Minibinder variants against a DUF3108 domain-containing protein

This site asks a binder to cover hydrophobic strands and loops while accommodating the tyrosines, lysines and arginines among them. Burying nonpolar surface is generally favorable, but polar groups that lose their water need new partners. The target is a DUF3108 domain-containing protein from Cytophagales, and the binder is a helical minibinder of 73 residues. All structures and changes in binding here are computed, not measured.

Target sequence: MKAVLAGILCGLGSVSLAQSSGQSAAETHHYAIEIAGIRVGTMTAVRQPLADNRSTYTLISDVKVKLLVYTVTVYYKANTHFEGKKLIFSTVEAHTNRGNYASRTEWKGDHYVISADQYKYKRQATERNPIDYVLSSLYFTEPIGRSKVFSEYFGDYFQLSQTQAGTYRALLGDREDEYVYERGRLVKVIKHNAIKNFVLRLLD

Starting binder: ESEGERALRLIAEAMTPQEQLDFAREFLREDAELKGLDLDDDDILEIIDGLSPQEYAEVALLGWFFHYFHHLF

The predicted pose of the binder on its target:
């Protein structure tokens, strides 16, 4: 339903308005983080359209598991900002038992400056080509026809390939993730590990 | 024992003995580094030898978890 701001007919009082503003409704998806089929945490993905053809993405992963003598706590928050189809900047903050870490990618006018400082991973790089598809994008747009996706966390590209209808494999070094879509919706992410995988499973 | 605690313990028990040792060593080495302790491999093995079976399984699980927990999205 489209609403029109009707200045001409204001004399009859209020009318119902559907306002499309720079704060259009956010799109939100919730995922369970599972190990061996058991929920150990959650991941929430949010896309917020903004004014002037901008948009933001927020990913929050939160794991808390009480063990015999240790409590696992892992918190990731990714913030990613686009202007049109161009990444303007991203950050990933991490708060874990193993420390606090951060990644940042920022467009400097003619290139990106990339810094990833994560648990057992450090990368400093530049990139001259505009980045138009990032890990956050996977939660809102199926990567049809795409051969790579930029990781806000690692500050580097996963190589993508379609392995079957709706299923995509992402490779970066020895890391292998699978993204499974049904009817254009990301329903499952499988993070390949020895022994057991981490699985993100769509809740809504 | 919670369901999550039991399931994660079962994951540690699904490891081979070598996998358990490798992950336990990795966890303890990283933990020592974070605490500013200068421990060599013999020190790490001595710590492992002092763990109960339940503690050892937990340490191996933690090594496995932190080895793979990257980005989780």
């Amino acid at each position: 339903m489209k609403a029109v701001l009707a200045g001409i007919l204001c004399g009859l009082g209020s009318v119902s308005l559907a306002q499309s503003s720079g704060q259009s409704a956010a799109e939100t998806h919730h995922y369970a983080i599972e190990i061996a089929g058991i929920r150990v945490g959650t991941m929430t993905a949010v896309r917020q359209p903004l004014a002037d053809n901008r948009s933001t993405y927020t990913l929050i992963s939160d794991v808390k598991v009480k063990l015999l003598v240790y409590t696992v706590t892992v918190y990731y928050k990714a913030n990613t900002h686009f202007e049109g189809k161009k990444l303007i900047f991203s950050t990933v903050e991490a708060h874990t038992n193993r420390g606090n870490y951060a990644s940042r990618t920022e467009w400097k006018g003619d290139h990106y400056v990339i810094s990833a400082d994560q648990y057992k991973y450090k990368r400093q790089a530049t990139e001259r080509n505009p980045i138009d598809y990032v890990l956050s994008s996977l939660y809102f747009t199926e990567p049809i026809g795409r051969s790579k996706v930029f990781s806000e966390y690692f500050g580097d590209y996963f190589q993508l390939s379609q392995t079957q209808a709706g299923t995509y494999r992402a490779l970066l070094g020895d890391r292998e993730d699978e993204y499974v879509y049904e009817r254009g919706r990301l329903v499952k992410v499988i993070k390949h590990n020895a022994i057991k995988n981490f699985v993100l499973r769509l809740l809504d | 024992e919670s369901e999550g605690e039991r399931a994660l313990r079962l994951i540690a028990e699904a490891m081979t003995p070598q996998e358990q040792l490798d992950f336990a060593r990795e966890f303890l080495r990283e933990d020592a580094e974070l605490k500013g302790l200068d421990l060599d491999d013999d020190d790490i093995l001595e710590i492992i030898d002092g763990l109960s079976p339940q503690e050892y399984a937990e340490v191996a699980l933690l090594g496995w978890f932190f080895h793979y927990f990257h980005h989780l999205f």

Mutations always refer to the binder. Each round is compared with the reference, the best design so far, beginning with the starting binder.

Round 1. E26D shortens a side chain that forms a salt bridge with target Lys120, and F66M replaces a ring lying against target Tyr70, Asn97, Arg98 and Tyr119. Predicted verdict: neutral. The aspartate has no steady partner, and the methionine keeps only Arg98. Binder His70 and His71 gain hydrogen bonds to target Arg175, which may offset the losses. Neither mutation is kept.

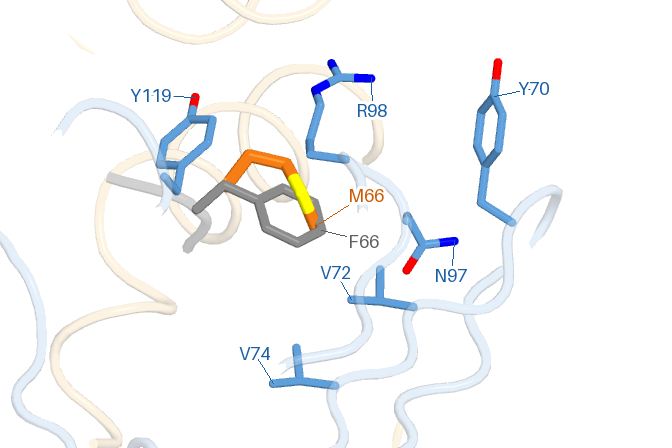
F66M near target Tyr70, Arg98 and Tyr119, with the old side chain gray, the new one orange and target residues blue. Each close-up shows one of several predicted models, with close polar atoms joined by dashes; the text follows the consensus of the predictions, so the two can differ.

Round 2. H70N changes a helix 4 histidine that rests against target Tyr153 and Phe154. In the model, it likely favors complex formation. The asparagine retains both contacts and adds hydrogen bonds to target Tyr153 and the backbone of target Tyr119. Its compact amide probably fits the polar groups among these rings better than the imidazole does. H70N enters the reference.

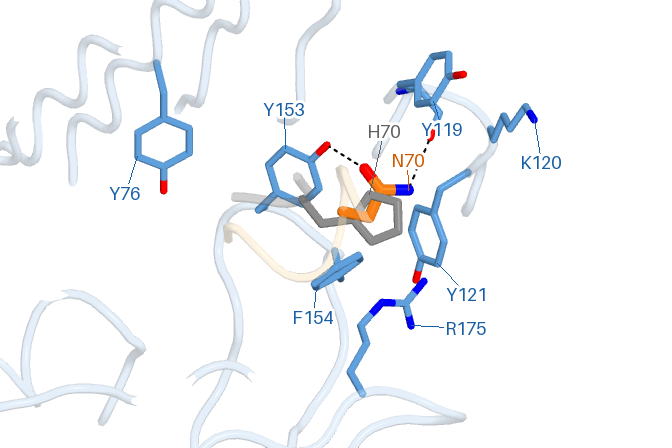
H70N among target Tyr119, Tyr153 and Phe154.

Round 3. A14Y enlarges a helix 1 residue that grazes target Ile195 and Lys196, while D31S removes a helix 2 salt bridge to target Arg98. Predicted affinity stands level with that of the reference, which is retained. The tyrosine lies against Lys196, and the serine hydrogen-bonds to Arg98. These contacts may together make up for the lost charge pair.

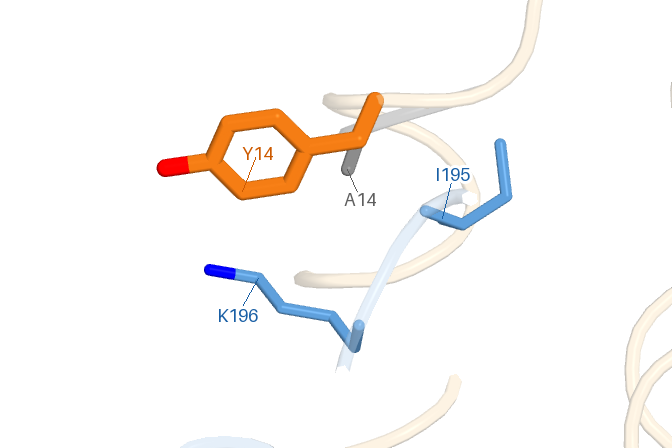
A14Y beside target Ile195 and Lys196.

Round 4. E19Q alters a helix 2 contact with target Ile195, and N70P replaces the amide engaging target Tyr119, Tyr153 and Phe154. The computed verdict is a loss, and both are dropped. The glutamine still touches Ile195, but the proline exchanges the asparagine's partners for target Tyr76 and Phe198, and neighboring binder His71 also switches contacts. Proline, which lacks a polar side chain and strains helices, is the likelier cause, though it is not tested alone.

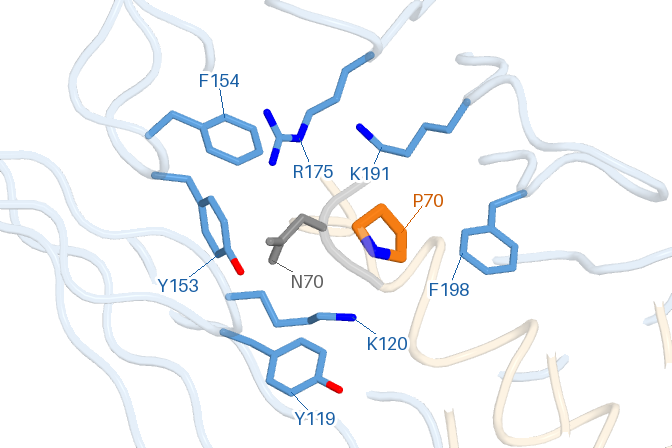
N70P with target Tyr119, Tyr153, Phe154 and Phe198.

Round 5. L10F and E55M change residues in helices 1 and 4 that only brush target Ile38 and Leu68, respectively. The pair is predicted to leave complex formation about the same. The phenylalanine covers target Ala36 and Ile38, and the methionine meets target Leu68 and Val69. The added contact brings no clear benefit, perhaps because it is peripheral. The reference stays.

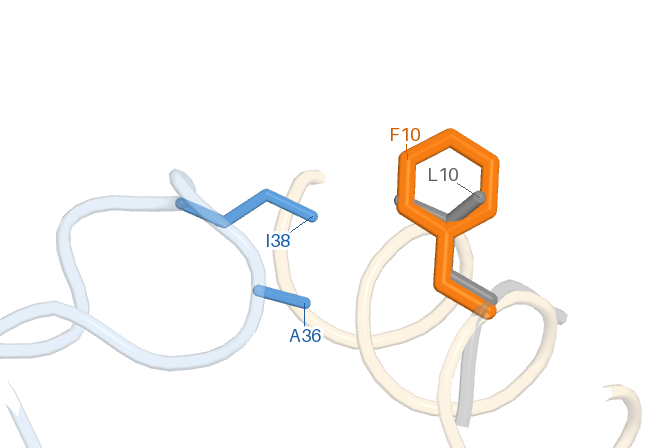
L10F beside target Ala36 and Ile38.

Round 6. I11V trims a helix 1 residue touching target Ile35 and Lys196, and F69L replaces a helix 4 ring against target Val74, Thr96 and Tyr119. Modelled affinity rises above that of the reference. The valine keeps only Lys196, while the leucine keeps all three partners. Binder Ala7 now reaches Ile35, and the backbone of binder Phe73 hydrogen-bonds to target Lys191, although binder Asn70 loses its bond to target Tyr153. Smaller side chains may let the helices settle better, but neither mutation can be credited separately. Both are carried forward.

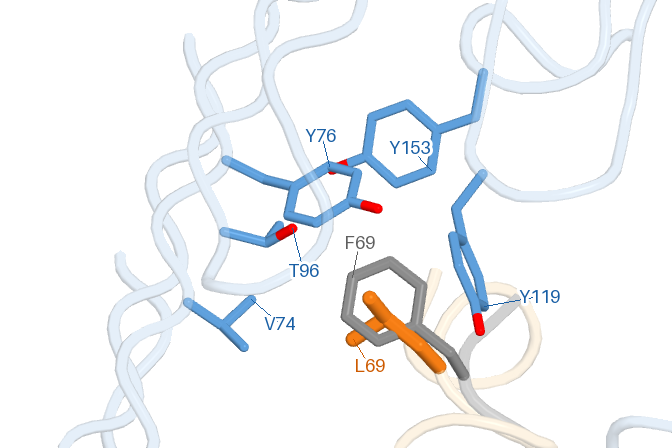
F69L against target Val74, Thr96 and Tyr119.

Round 7. A14R replaces the alanine at the edge of target Ile195 and Lys196, and D31H replaces the aspartate paired with target Arg98. Predicted verdict: loss. The new arginine puts positive charge close to Lys196, and the histidine hardly reaches Arg98. Repulsion and an uncompensated loss of the salt bridge could both contribute, whereas round 3 added no positive charge and kept a hydrogen bond. Both mutations are set aside.

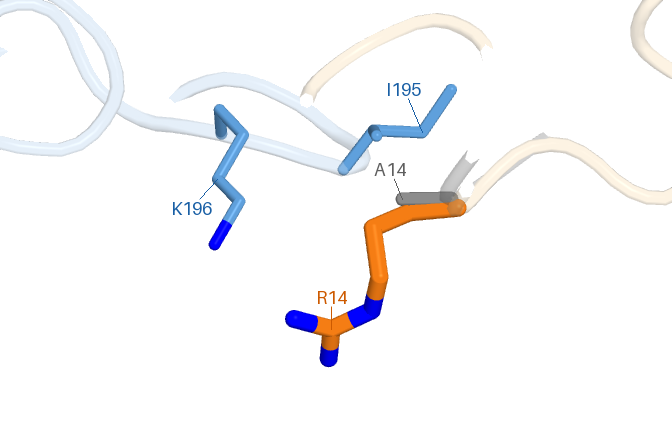
A14R beside target Ile195 and Lys196.

Round 8. M15L changes a loop contact with target Ile195, and F73A removes the terminal ring touching target Tyr76 and Tyr153. Complex formation is expected to be largely unaffected. Both replacements keep those partners, and the terminal backbone still hydrogen-bonds to target Lys191, suggesting that the ring itself adds little. The reference is unchanged.

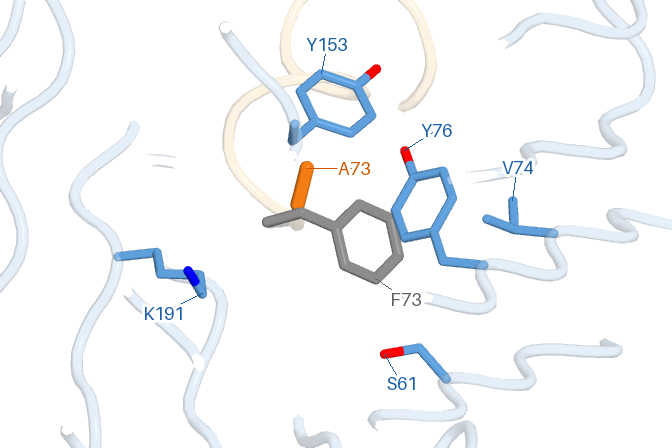
F73A near target Tyr76, Tyr153 and Lys191.

Round 9. E55G removes a side chain skimming target Leu68 and Val69, and L69A cuts back the leucine against target Val74, Thr96 and Tyr119. Computed affinity is level with that of the reference, so neither is adopted. The glycine makes no lasting contact, and the alanine trades the leucine's packing for a backbone hydrogen bond to target Tyr76. Adjustments elsewhere, including binder Phe23 meeting target Ile195, may compensate.

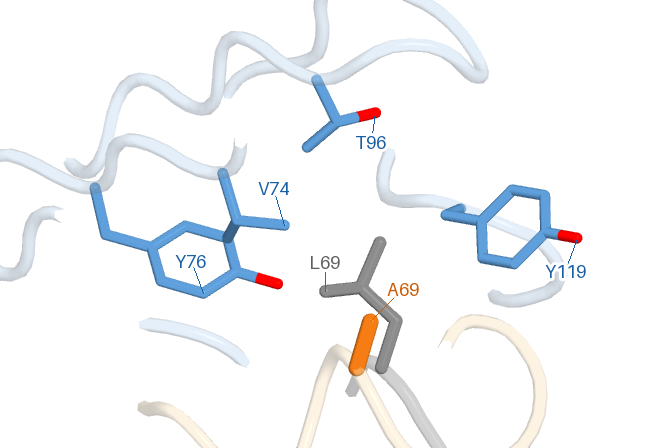
L69A with target Val74, Tyr76, Thr96 and Tyr119.

Round 10. L10I reshapes a contact with target Ala36. E30Y replaces a helix 2 glutamate that forms salt bridges with target Arg98 and Lys120 and a hydrogen bond with target Tyr119. The modelled verdict is neutral, and the reference holds. The isoleucine keeps Ala36, while the tyrosine rests against Arg98 and Tyr119. Ring packing may substitute for salt bridges, which often contribute modestly when exposed to water.

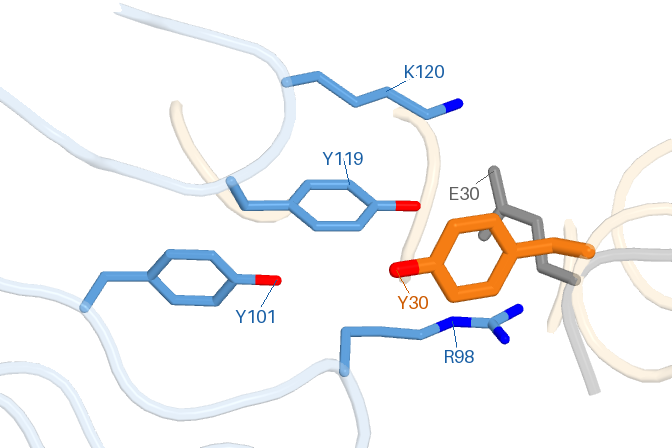
E30Y among target Arg98, Tyr119 and Lys120.

Round 11. E58K reverses the charge of a helix 4 residue that lies along target Leu67, Leu68 and Val69 and hydrogen-bonds to that loop's backbone. L72V shortens a contact with target Val74 and Phe198. Together they are predicted to have little effect on complex formation. The lysine loses the hydrogen bonds but still touches both leucines, and the valine adds target Tyr76. Nonpolar contact may balance the lost bonds. Neither mutation is kept.

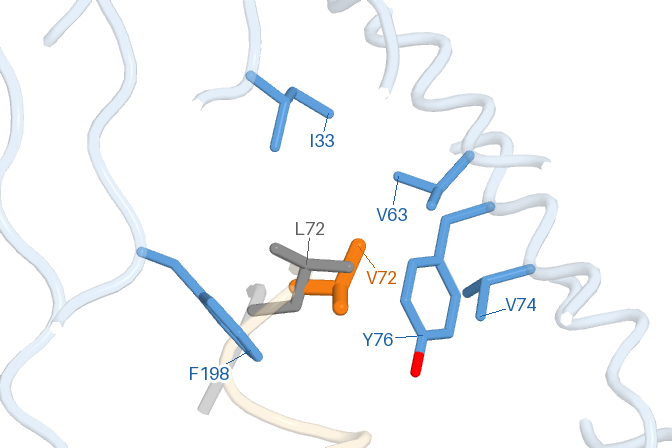
L72V near target Val74, Tyr76 and Phe198.

Round 12. E3D shortens a helix 1 residue against target Ile38, and L61F enlarges a helix 4 residue that scarcely reaches target Leu67. Predicted affinity stands above that of the reference. The aspartate keeps Ile38, the phenylalanine sits against Leu67, and binder Asn70 gains a hydrogen bond to target Arg175. Fuller coverage of the hydrophobic loop is a plausible reason, though the mutations are not separated. Both join the reference.

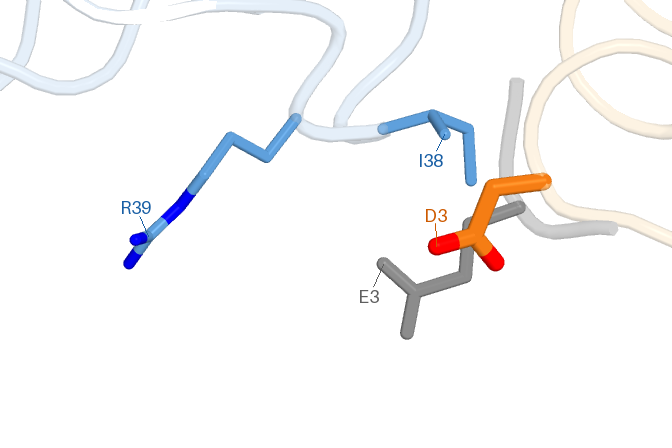
E3D beside target Ile38 and Arg39.

Round 13. E5D and R6A shorten helix 1 residues touching target Leu68 and Ile38, respectively. Computed verdict: neutral. The aspartate only grazes target Lys66, while the alanine still meets Ile38, so long side chains seem unnecessary here. The reference stays.

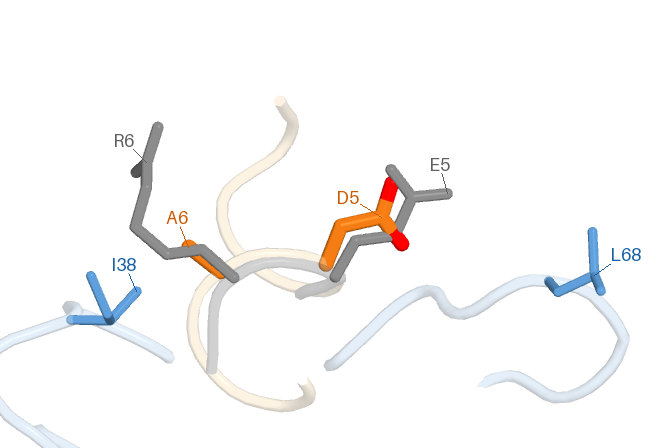
R6A and E5D near target Ile38 and Leu68.

Round 14. E58L, made alone, replaces the glutamate that hydrogen-bonds to the backbone of target Leu68, Val69 and Tyr70. In the model, it likely leaves complex formation unaffected. The leucine lies against target Leu67, Leu68 and Tyr70 without those bonds. As with lysine in round 11, hydrocarbon contact may suffice, since burying a carboxylate carries a cost that its bonds must repay. E58L is not adopted.

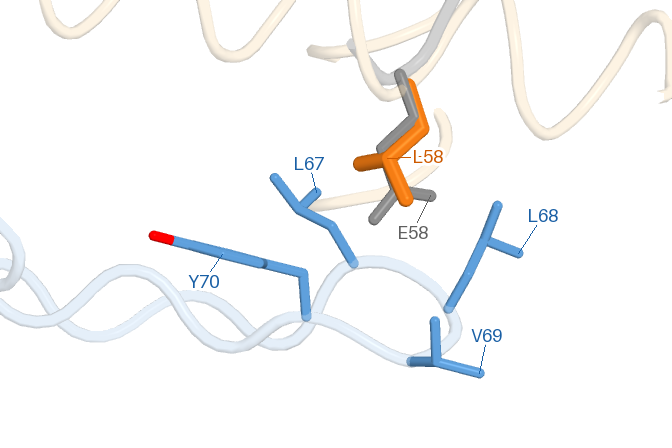
E58L along target Leu67, Leu68, Val69 and Tyr70.

Round 15. L8R changes a helix 1 contact with target Leu67, and L34F a helix 2 contact with target Arg98. Expected affinity roughly matches that of the reference, which is retained. Both replacements keep their partners, although binder Glu30 loses its salt bridge to Arg98. The new arginine's aliphatic stem and the phenyl ring probably offer surfaces comparable to leucine's.

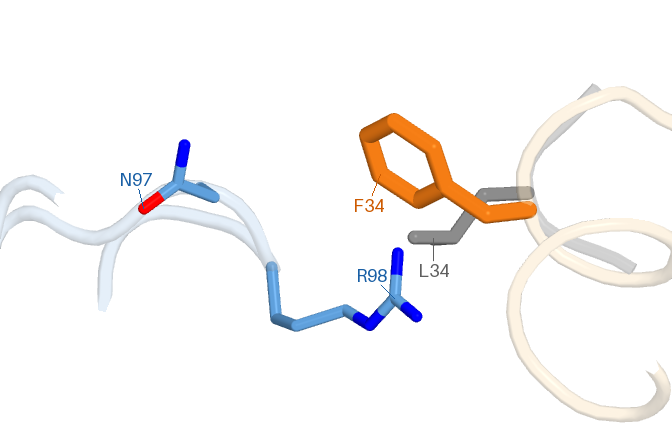
L34F beside target Asn97 and Arg98.

Round 16. M15I alters the loop residue on target Ile195, and L62A shrinks a helix 4 residue touching target Leu67 and Tyr70. The predicted verdict is neutral. The isoleucine keeps Ile195, and the alanine keeps only Tyr70. Binder Phe61 and Phe65 reach target Val65 and Val63, respectively, possibly recovering the lost packing. Neither mutation is carried forward.

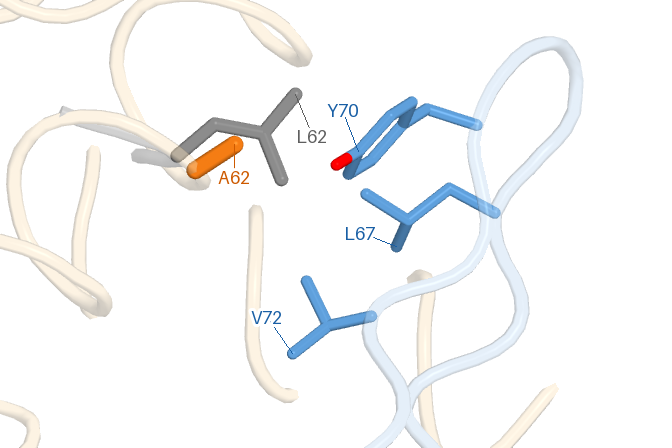
L62A near target Leu67, Tyr70 and Val72.

Round 17. L34E and F66D introduce acids where the leucine touches target Arg98 and the phenylalanine touches target Tyr70, Asn97 and Arg98. Modelled complex formation changes little. Both acids form salt bridges with Arg98, while binder Asp31 loses its own. One arginine can probably reward only so many partners, and the new pairs come at the expense of nonpolar contact. The reference stays.

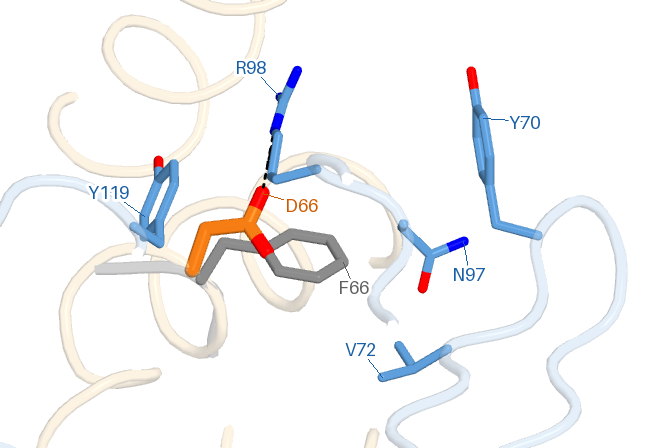
F66D with target Tyr70, Asn97 and Arg98.

The best design overall is the round 12 variant, carrying E3D, I11V, L61F, F69L and H70N. It is predicted to bind far better than the starting binder, and its interface is modelled with confidence.

Final binder: ESDGERALRLVAEAMTPQEQLDFAREFLREDAELKGLDLDDDDILEIIDGLSPQEYAEVAFLGWFFHYLNHLF

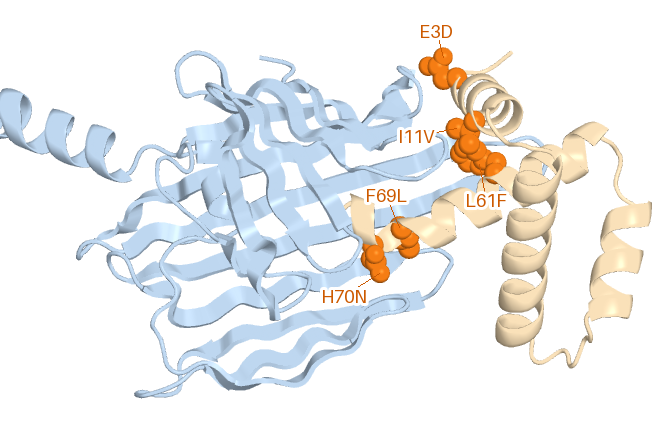
The final complex, with the target pale blue, the binder pale orange and side chains that differ from the start as orange spheres.

The predictions favor an interface carried mainly by binder helix 4. Binder Trp64, Phe65 and Tyr68 together cover target Ile35, Val72, Val74, Ile195 and Phe198, though their importance is inferred from contacts because none is mutated. The clearest preference is at binder position 70, where asparagine offers hydrogen bonds among the target's aromatic rings. Binder Phe61 with Asp3, and Leu69 with Val11, are favored as pairs, suggesting a large hydrophobe against target Leu67 and a side chain smaller than phenylalanine near target Val74.

Around this core, binder position 15 accepts several hydrophobic side chains, position 58 accepts glutamate or leucine, and position 73 appears not to need a ring. Binder Glu30 and Asp31 complement target Arg98 and Lys120, but further acids nearby bring no predicted gain. On the evidence of paired mutations, the predictions favor avoiding proline at binder position 70, and avoiding a positive charge beside target Lys196 combined with weakened contact to target Arg98.